How do you get a grip on a surface where greasy side chains sit among charges and exposed backbone? That was the problem posed by this site on a PIN domain-containing protein. Its helices and loops offered nonpolar groups to cover, but any polar group buried with them would need a partner to replace water.

The target sequence was: MKSLVVVDTNVIIRYLIGDHPEHFEKARTFWEQVKLGKVQAFIPESVLAETVYVLLKVYGVPKEKAVEKLSQLLDYKGLEGELAVYREALVLFGARKVDIVDAIVLAWGNVKGYRPFSFDRDVARN

The starting binder, a nanobody, was: QVQLVESGGGLVQPGRSLRLSCAASGYIASYEVMAWYRQAPGKQRELVASILNNGRANYADSVKGRFTISRDNGKNTVYLQMNSLKPEDTAVYYCNVRLSDYWGQGTQVTVSS

Here is the predicted structure of the unmutated complex.
Amino acid sequence: MKSLVVVDTNVIIRYLIGDHPEHFEKARTFWEQVKLGKVQAFIPESVLAETVYVLLKVYGVPKEKAVEKLSQLLDYKGLEGELAVYREALVLFGARKVDIVDAIVLAWGNVKGYRPFSFDRDVARN
Amino acid sequence: QVQLVESGGGLVQPGRSLRLSCAASGYIASYEVMAWYRQAPGKQRELVASILNNGRANYADSVKGRFTISRDNGKNTVYLQMNSLKPEDTAVYYCNVRLSDYWGQGTQVTVSS
């Protein structure tokens, strides 16, 4: 477990979108190893949030498709970290009119029992 | 459900050109990246070129300067112009819609003396 690979946003984007052939082939090889549990990987929370932003705002991927593809990625055997929080955040993001950061705040509450404190009406009302 | 049909493959001599076409049977969403892949015998399928809805294209290093991908959104068609063909370009070429994971059945390109 000490040999974690920390990924950046483009490692995810190149894999999902496939718009850079050379980077895609490297990303596909990497993610296939993570899928099988041969490589252990960590997606920082900020990278998850940035990935959602890039998919929606830069590439125009609909919210529902982005949630679907990222949820599938989070099921990869070699991913480490607070995956239950990430999965819950994606569920909330897909189901509610909140941005991904608000969804993450709510997910920490739902999964860990923490009490959210927010000035955002969409978070505070929940 | 979208069907992709490739055409334009064939047997050509080194240095010659081919133009591949891929026609989609239905609407391809504007966020989709369309791409050409190829698979040579005994090798893994590799990405050759990709194109965004706005026309921005990317290429594998092995084909840069020789191949050009383009798309006609009005015809739901993507093209691969292949110039200066080499024996190592011999492969089955596949059209792909990336996020939805649609694939064509492929068209054979053989470059041989």

None of these binders was made or assayed, so all structures and binding effects are predictions. Residues were numbered sequentially along each chain, with no antibody numbering scheme.

In the starting model, the binder's CDR1 laid Tyr31 against target Val61 and Pro62, and Val33 against target Ile17. In CDR2, Asn58 touched target Asp19 and Pro21 and hydrogen-bonded to the Asp19 backbone. In CDR3, Arg98 lay along target Ile17 and Phe24 and hydrogen-bonded to the backbone of target Tyr15. Its neighbor Leu99 rested on target Val61 and Lys69, with a hydrogen bond from its own backbone to that lysine.

From the framework, Tyr37 and Leu47 met target Phe24. Leu47 also touched target Pro21 and made a backbone hydrogen bond to target Glu25, while binder Asp61 sat near the like charge of target Glu22. This design was the first running best.

We began with p.Val33Ala in CDR1, which ranked far worse. Valine's branched side chain had rested on target Ile17, and the alanine variant could not be placed reliably. A lone methyl group was probably too short to preserve that nonpolar contact.

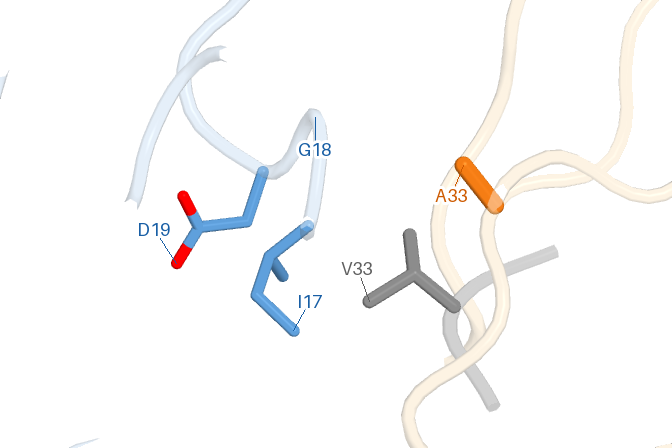
The p.Val33Ala substitution is shown with the old side chain in gray, the new one in orange, and target Ile17, Gly18 and Asp19 in blue. Throughout, dashed lines are the polar contacts of just the one model drawn; only those that persist from model to model count as bonds in the text.

In CDR3, p.Leu99Glu was predicted to be severely damaging. Leucine had covered target Val61 and Lys69, and no dependable binding arrangement emerged with glutamate. You might expect an acid to suit the lysine, but placing a charge against valine may have cost more than any pairing could return.

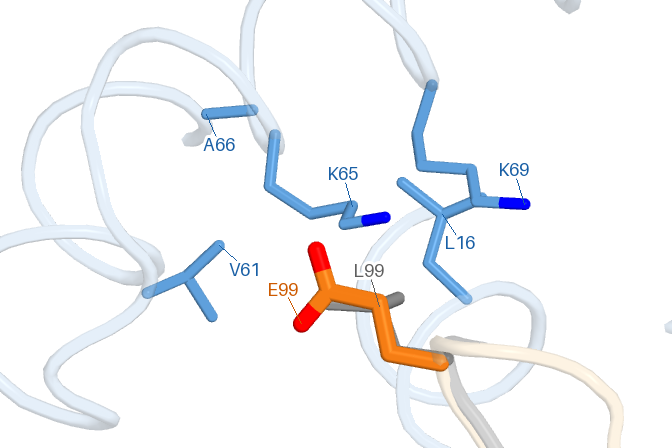
The p.Leu99Glu variant is overlaid on the earlier pose, beside target Leu16, Val61, Lys65 and Lys69.

The CDR1 substitution p.Tyr31Ile came out far behind in the prediction. Tyrosine had lain against target Val61 and Pro62, whereas isoleucine left the binder's position uncertain. Nonpolar character alone seemed insufficient, perhaps because a short, branched side chain lacks a ring's reach and flat face.

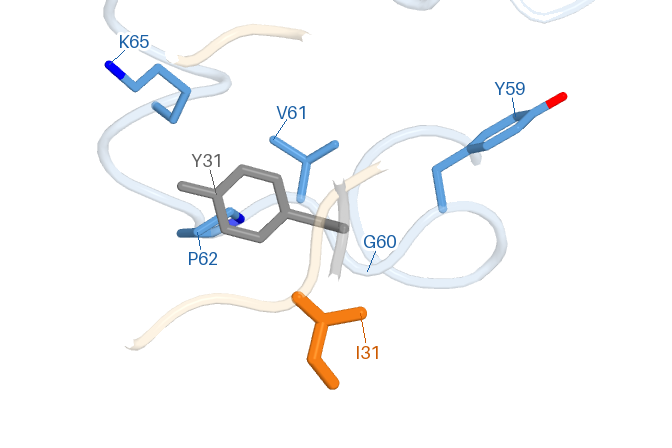
Here p.Tyr31Ile appears with target Tyr59, Gly60, Val61 and Pro62.

Pairing p.Leu52Ile in CDR2 with p.Arg98Gly in CDR3 had a negative predicted effect. Leu52 had only grazed target Asp19 and Tyr59, while glycine removed the side chain that reached target Tyr15, Ile17 and Phe24. That looked like the greater loss, but the new model was unreliable and the two effects could not be separated.

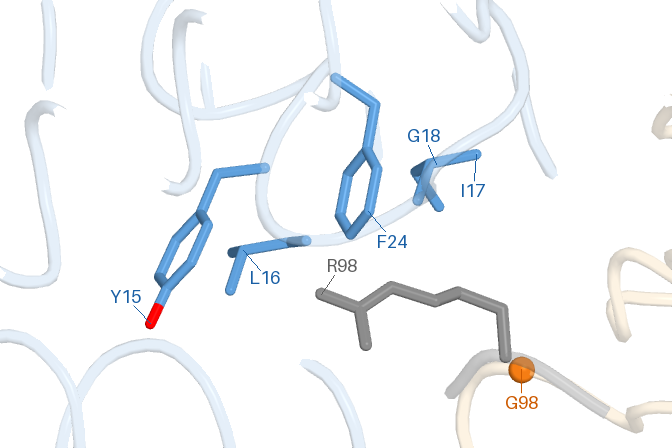
This view shows p.Arg98Gly near target Tyr15, Ile17 and Phe24.

With p.Ser100Glu in CDR3, the design ranked about the same. Serine had only brushed target Lys65, and the longer glutamate formed a salt bridge with it. The attraction may have been offset by the cost of taking both charges partly out of water. The substitution was not carried forward.

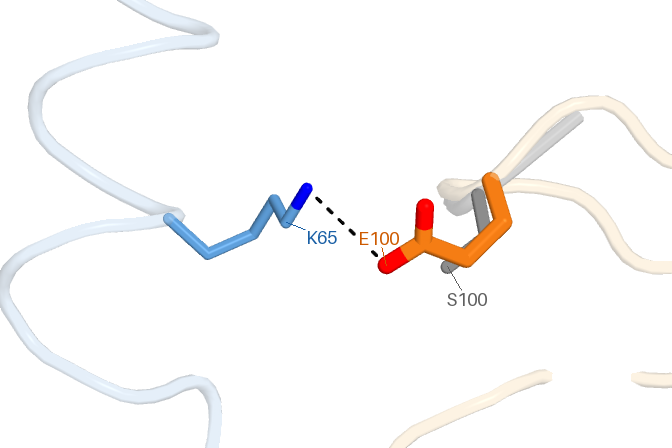
The p.Ser100Glu substitution is drawn beside target Lys65.

A variant carrying p.Val33His and p.Leu99Trp ranked far worse. Aliphatic side chains that had met target Ile17, Val61 and Lys69 became larger, rigid rings, and no convincing complex remained. Crowding at either position was a plausible cause.

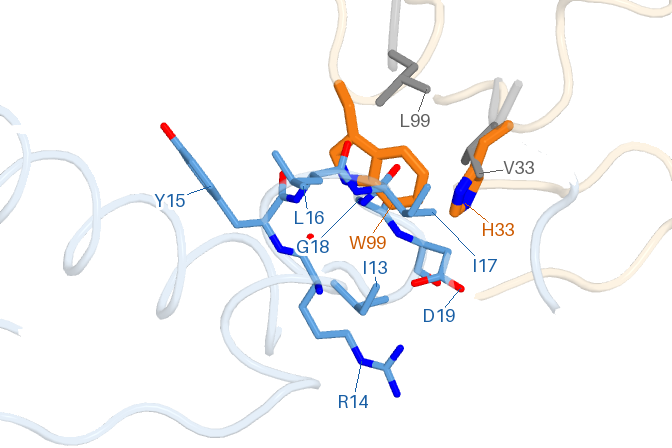
Overlaid on the earlier pose, p.Val33His and p.Leu99Trp appear with the target stretch from Ile13 to Asp19.

The predicted effect of p.Arg98Phe was strongly negative. Phenylalanine could in principle cover target Ile17 and Phe24, but its ring could not donate arginine's hydrogen bond to the target Tyr15 backbone. The binder lost its well-defined placement, suggesting that the polar tip or the flexible stem had mattered.

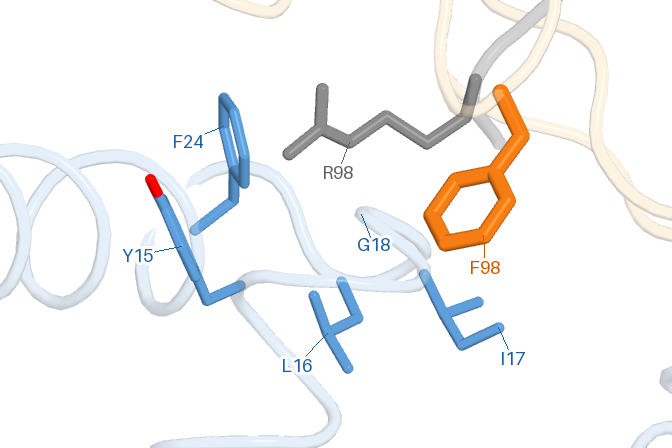
The p.Arg98Phe variant is laid onto the earlier pose near target Tyr15, Ile17 and Phe24.

Back in CDR1, p.Tyr31Asp fell far behind the running best. A short, charged side chain replaced the ring on target Val61 and Pro62, and its contacts could not be assigned. Those nonpolar partners presumably offered a carboxylate nothing in exchange for its water.

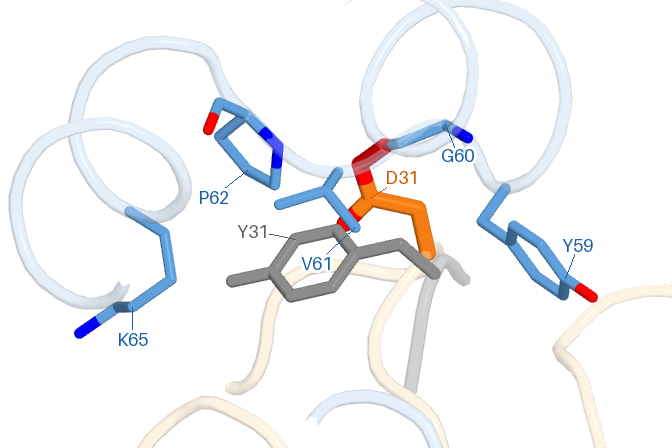
Target Tyr59, Val61, Pro62 and Lys65 are drawn around p.Tyr31Asp.

Together, p.Tyr31Ile and p.Val33Leu were predicted to be highly damaging. The CDR1 contacts with target Val61, Pro62 and Ile17 gave way to an uncertain arrangement. Since Ile31 had already fared badly alone, we learned only that a longer side chain at binder position 33 did not rescue it.

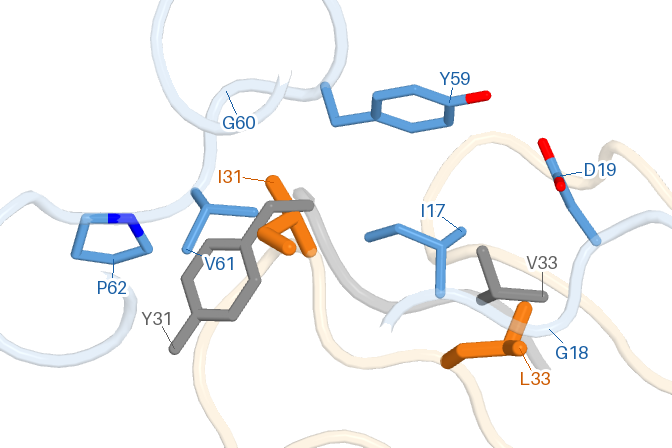
Both p.Tyr31Ile and p.Val33Leu are shown, with target Ile17, Val61 and Pro62.

The combination of p.Tyr31Pro and p.Asn58Tyr ranked far worse. Proline removed the aromatic ring from target Val61 and Pro62 and constrained CDR1, while tyrosine put bulk where asparagine had bonded to the target Asp19 backbone. Either could explain why no trustworthy fit was found.

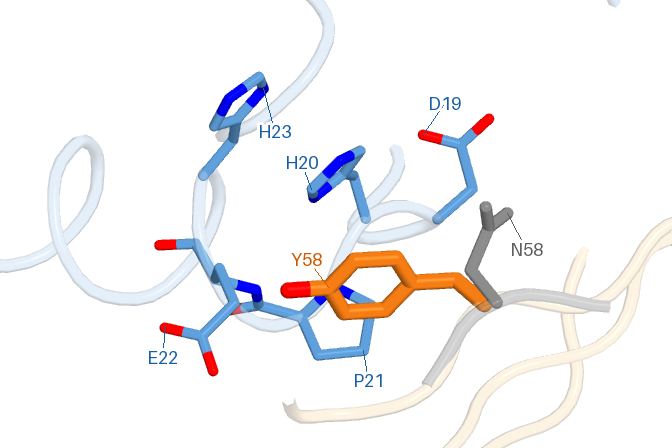
On the earlier pose, p.Asn58Tyr is overlaid near target Asp19, His20 and Pro21.

For p.Tyr31Thr, the predicted effect was large and negative. Threonine kept a hydroxyl group but lacked the ring that had covered target Val61 and Pro62, and the binder found no clear seat. Taken with isoleucine and aspartate, this pointed to tyrosine's size and shape as the useful features.

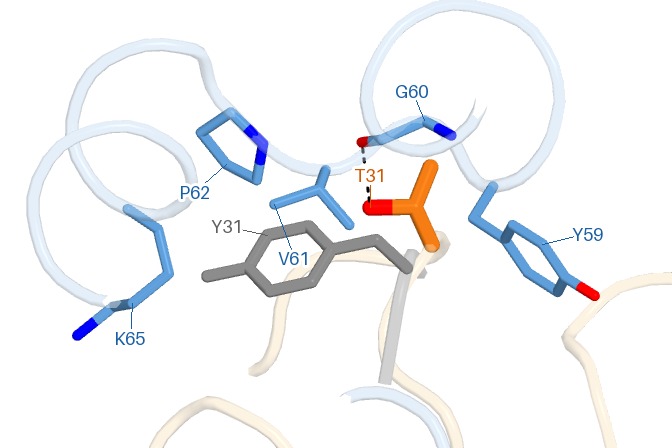
Here p.Tyr31Thr is seen beside target Tyr59, Gly60, Val61 and Pro62.

The variant with p.Leu52Phe and p.Arg98Thr came out far behind. Threonine was probably too short to reach the target Tyr15 backbone as arginine had, and phenylalanine added bulk near target Asp19 and Tyr59. The resulting model was too uncertain to show which mattered.

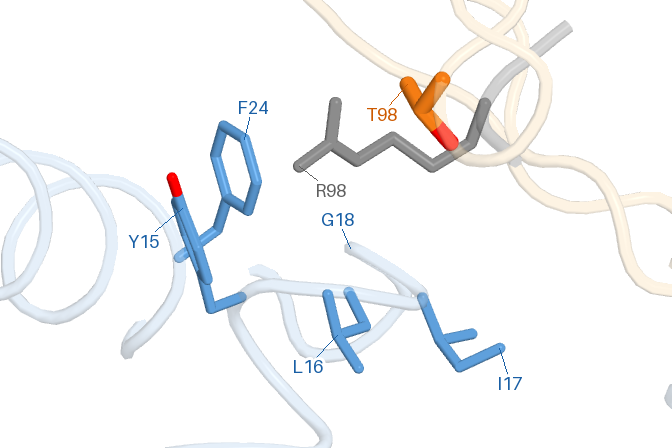
The close-up shows p.Arg98Thr with target Tyr15, Ile17 and Phe24.

When p.Val33Ala was joined by p.Tyr59His in CDR2, the design ranked worse. Valine's contact with target Ile17 was again at stake, while the binder's own Tyr59 had only skimmed target Pro21. The setback was milder than with Ala33 alone, but with no reliable complex, the contacts could not explain why.

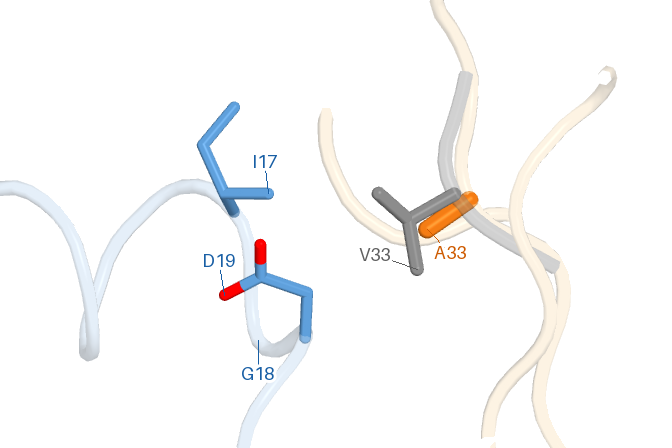
Target Ile17, Gly18 and Asp19 accompany p.Val33Ala in this view.

In CDR3, p.Arg98Pro was predicted to be very damaging. Proline could offer neither arginine's hydrogen bond to target Tyr15 nor its long surface against target Ile17 and Phe24, and it may also have bent the loop. The binder's placement was left unresolved.

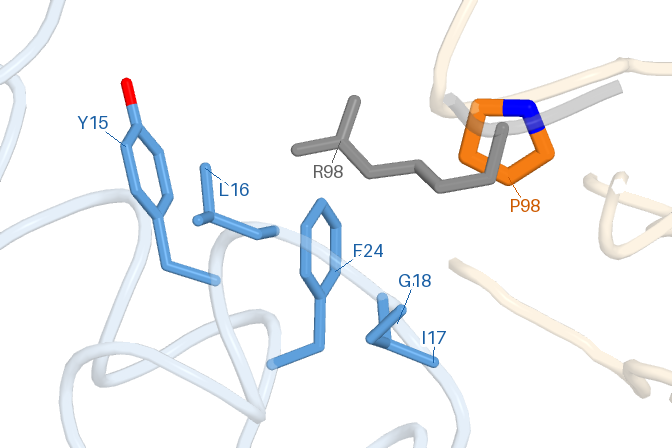
The p.Arg98Pro substitution appears near target Tyr15, Ile17 and Phe24.

Introducing p.Ser50Phe in CDR2 along with p.Leu99Trp had a strongly negative predicted effect. Ser50 had made glancing contact with target Gly18, Asp19 and His20, and Leu99 had sat on target Val61 and Lys69. No credible fit remained, possibly because one or both rings held the surfaces apart.

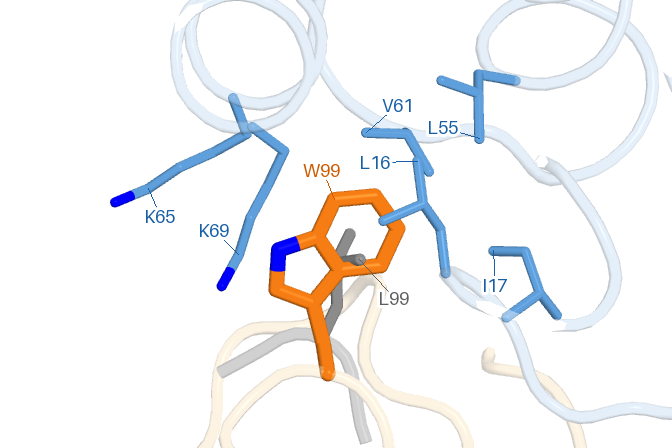
This view places p.Leu99Trp among target Leu16, Val61, Lys65 and Lys69.

With p.Asn58His and p.Ser100Arg, the nanobody ranked far worse. Histidine may have missed asparagine's hydrogen bond to the target Asp19 backbone, and arginine brought positive charge toward target Lys65. Both explanations remained tentative, since the new contacts could not be determined.

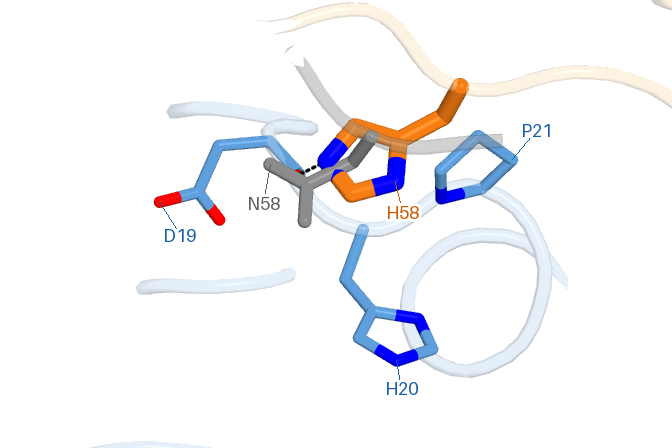
Here p.Asn58His is drawn with target Asp19, His20 and Pro21.

The CDR2 pair p.Leu52Tyr and p.Asn58Lys came out far behind in the prediction. Both original residues had been near target Asp19, so lysine might have found a charge partner there. No such pairing could be established in the uncertain model, and the longer side chains may have crowded the target loop.

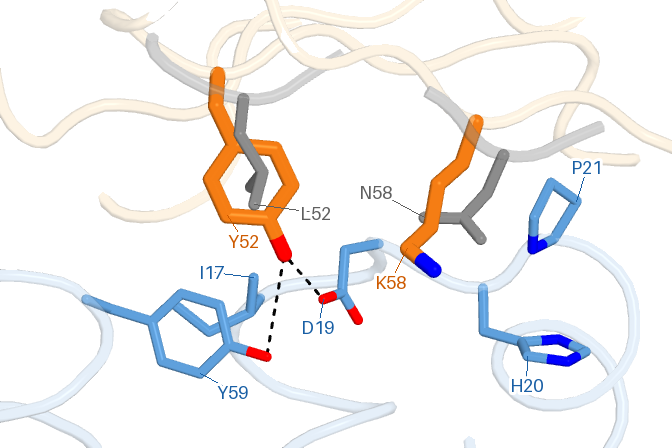
The p.Leu52Tyr and p.Asn58Lys substitutions appear with target Asp19, Pro21 and Tyr59.

The pair p.Ala29Ser in CDR1 and p.Leu52Pro in CDR2 ranked far better and became the running best. Binder position 29 had no consistent target contact before or after, and Pro52 gave up leucine's light touch on target Asp19 and Tyr59. However, the whole binder shifted. Tyr31 gained contact with target Tyr59, Arg98 hydrogen-bonded to the target Gly18 backbone, and Leu99 reached target Leu16. Meanwhile, framework Tyr37 left target Phe24, and Leu47 left target Pro21 and Phe24.

Proline may have shaped CDR2 so that the other loops could settle more closely, but neither substitution was tried alone, so neither could take the credit.

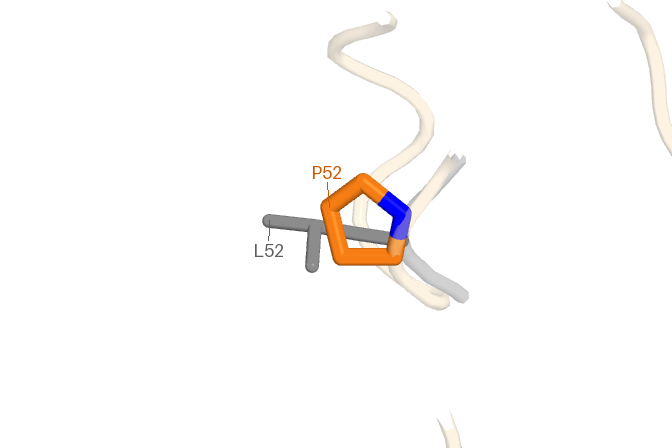
The p.Leu52Pro substitution is shown with the old binder laid onto the new pose and no target residue near enough to draw.

On that background, p.Asn58Gly in CDR2 was predicted to be advantageous and gave a new running best. In the shifted complex, Asn58 had rested on target Pro21 without its original hydrogen bond to target Asp19. Glycine scarcely reached Pro21, but elsewhere Val33 gained contact with target Gly18, Pro52 met target Asp19, and Leu47 returned to target Phe24. Hydrogen bonds were lost between Arg98 and target Gly18, and between the Ser100 backbone and target Lys69. Removing the side chain, or freeing the backbone, perhaps allowed a closer fit that outweighed those losses.

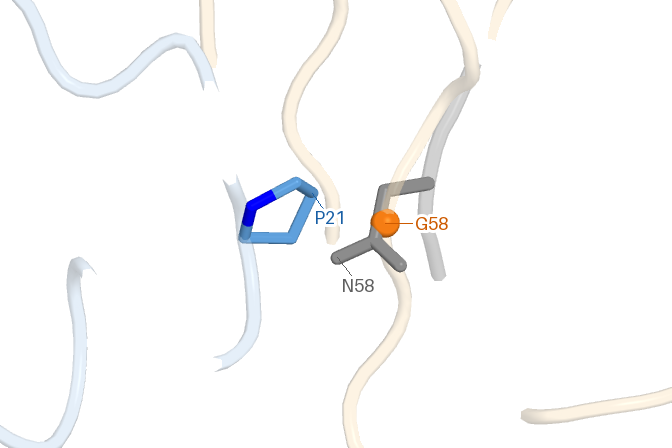
The p.Asn58Gly substitution is drawn beside target Pro21.

The best design overall therefore carried p.Ala29Ser, p.Leu52Pro and p.Asn58Gly. It ranked far better than the start, with moderate confidence in its predicted interface.

Its sequence was: QVQLVESGGGLVQPGRSLRLSCAASGYISSYEVMAWYRQAPGKQRELVASIPNNGRAGYADSVKGRFTISRDNGKNTVYLQMNSLKPEDTAVYYCNVRLSDYWGQGTQVTVSS

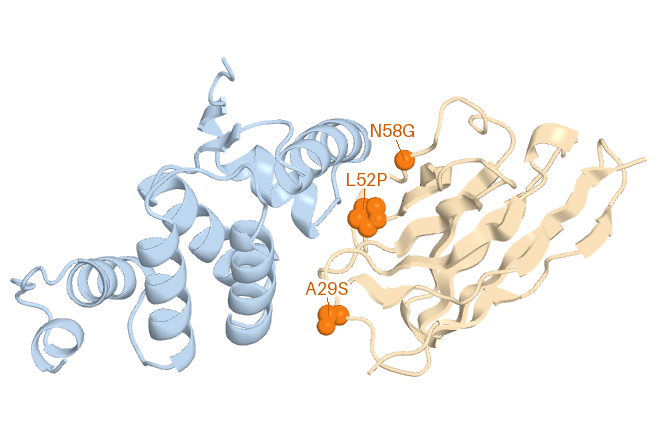
The whole final complex is shown with the target in pale blue, the binder in pale orange, and the side chains that differ from the start as orange spheres.

So what did this target want from a binder? The predictions favored an interface carried by CDR1 and CDR3. At binder position 31, they preferred a broad aromatic side chain, with tyrosine finally spanning target Tyr59 through Pro62. At 33, they preferred compact, branched valine, which ended up against target Gly18 and Asp19. Position 98 was best served by arginine, a long hydrogen-bond donor reaching the target Tyr15 backbone while lying on target Phe24. Position 99 suited a medium aliphatic residue, leucine, among target Leu16, Val61, Lys65 and Lys69. Framework Leu47 added contact with target Phe24 and Glu25, and Ser100 hydrogen-bonded to target Lys65, though glutamate had been tolerated in its place in the starting design.

In CDR2, the predictions favored compact residues: Pro52, introduced together with CDR1 Ser29, and then Gly58. They disfavored every variant with a bulkier residue at binder position 50, 52 or 58, although those always came with another substitution. They also argued against removing the aromatic ring at 31, shrinking 33, replacing arginine at 98, or putting an acid at 99.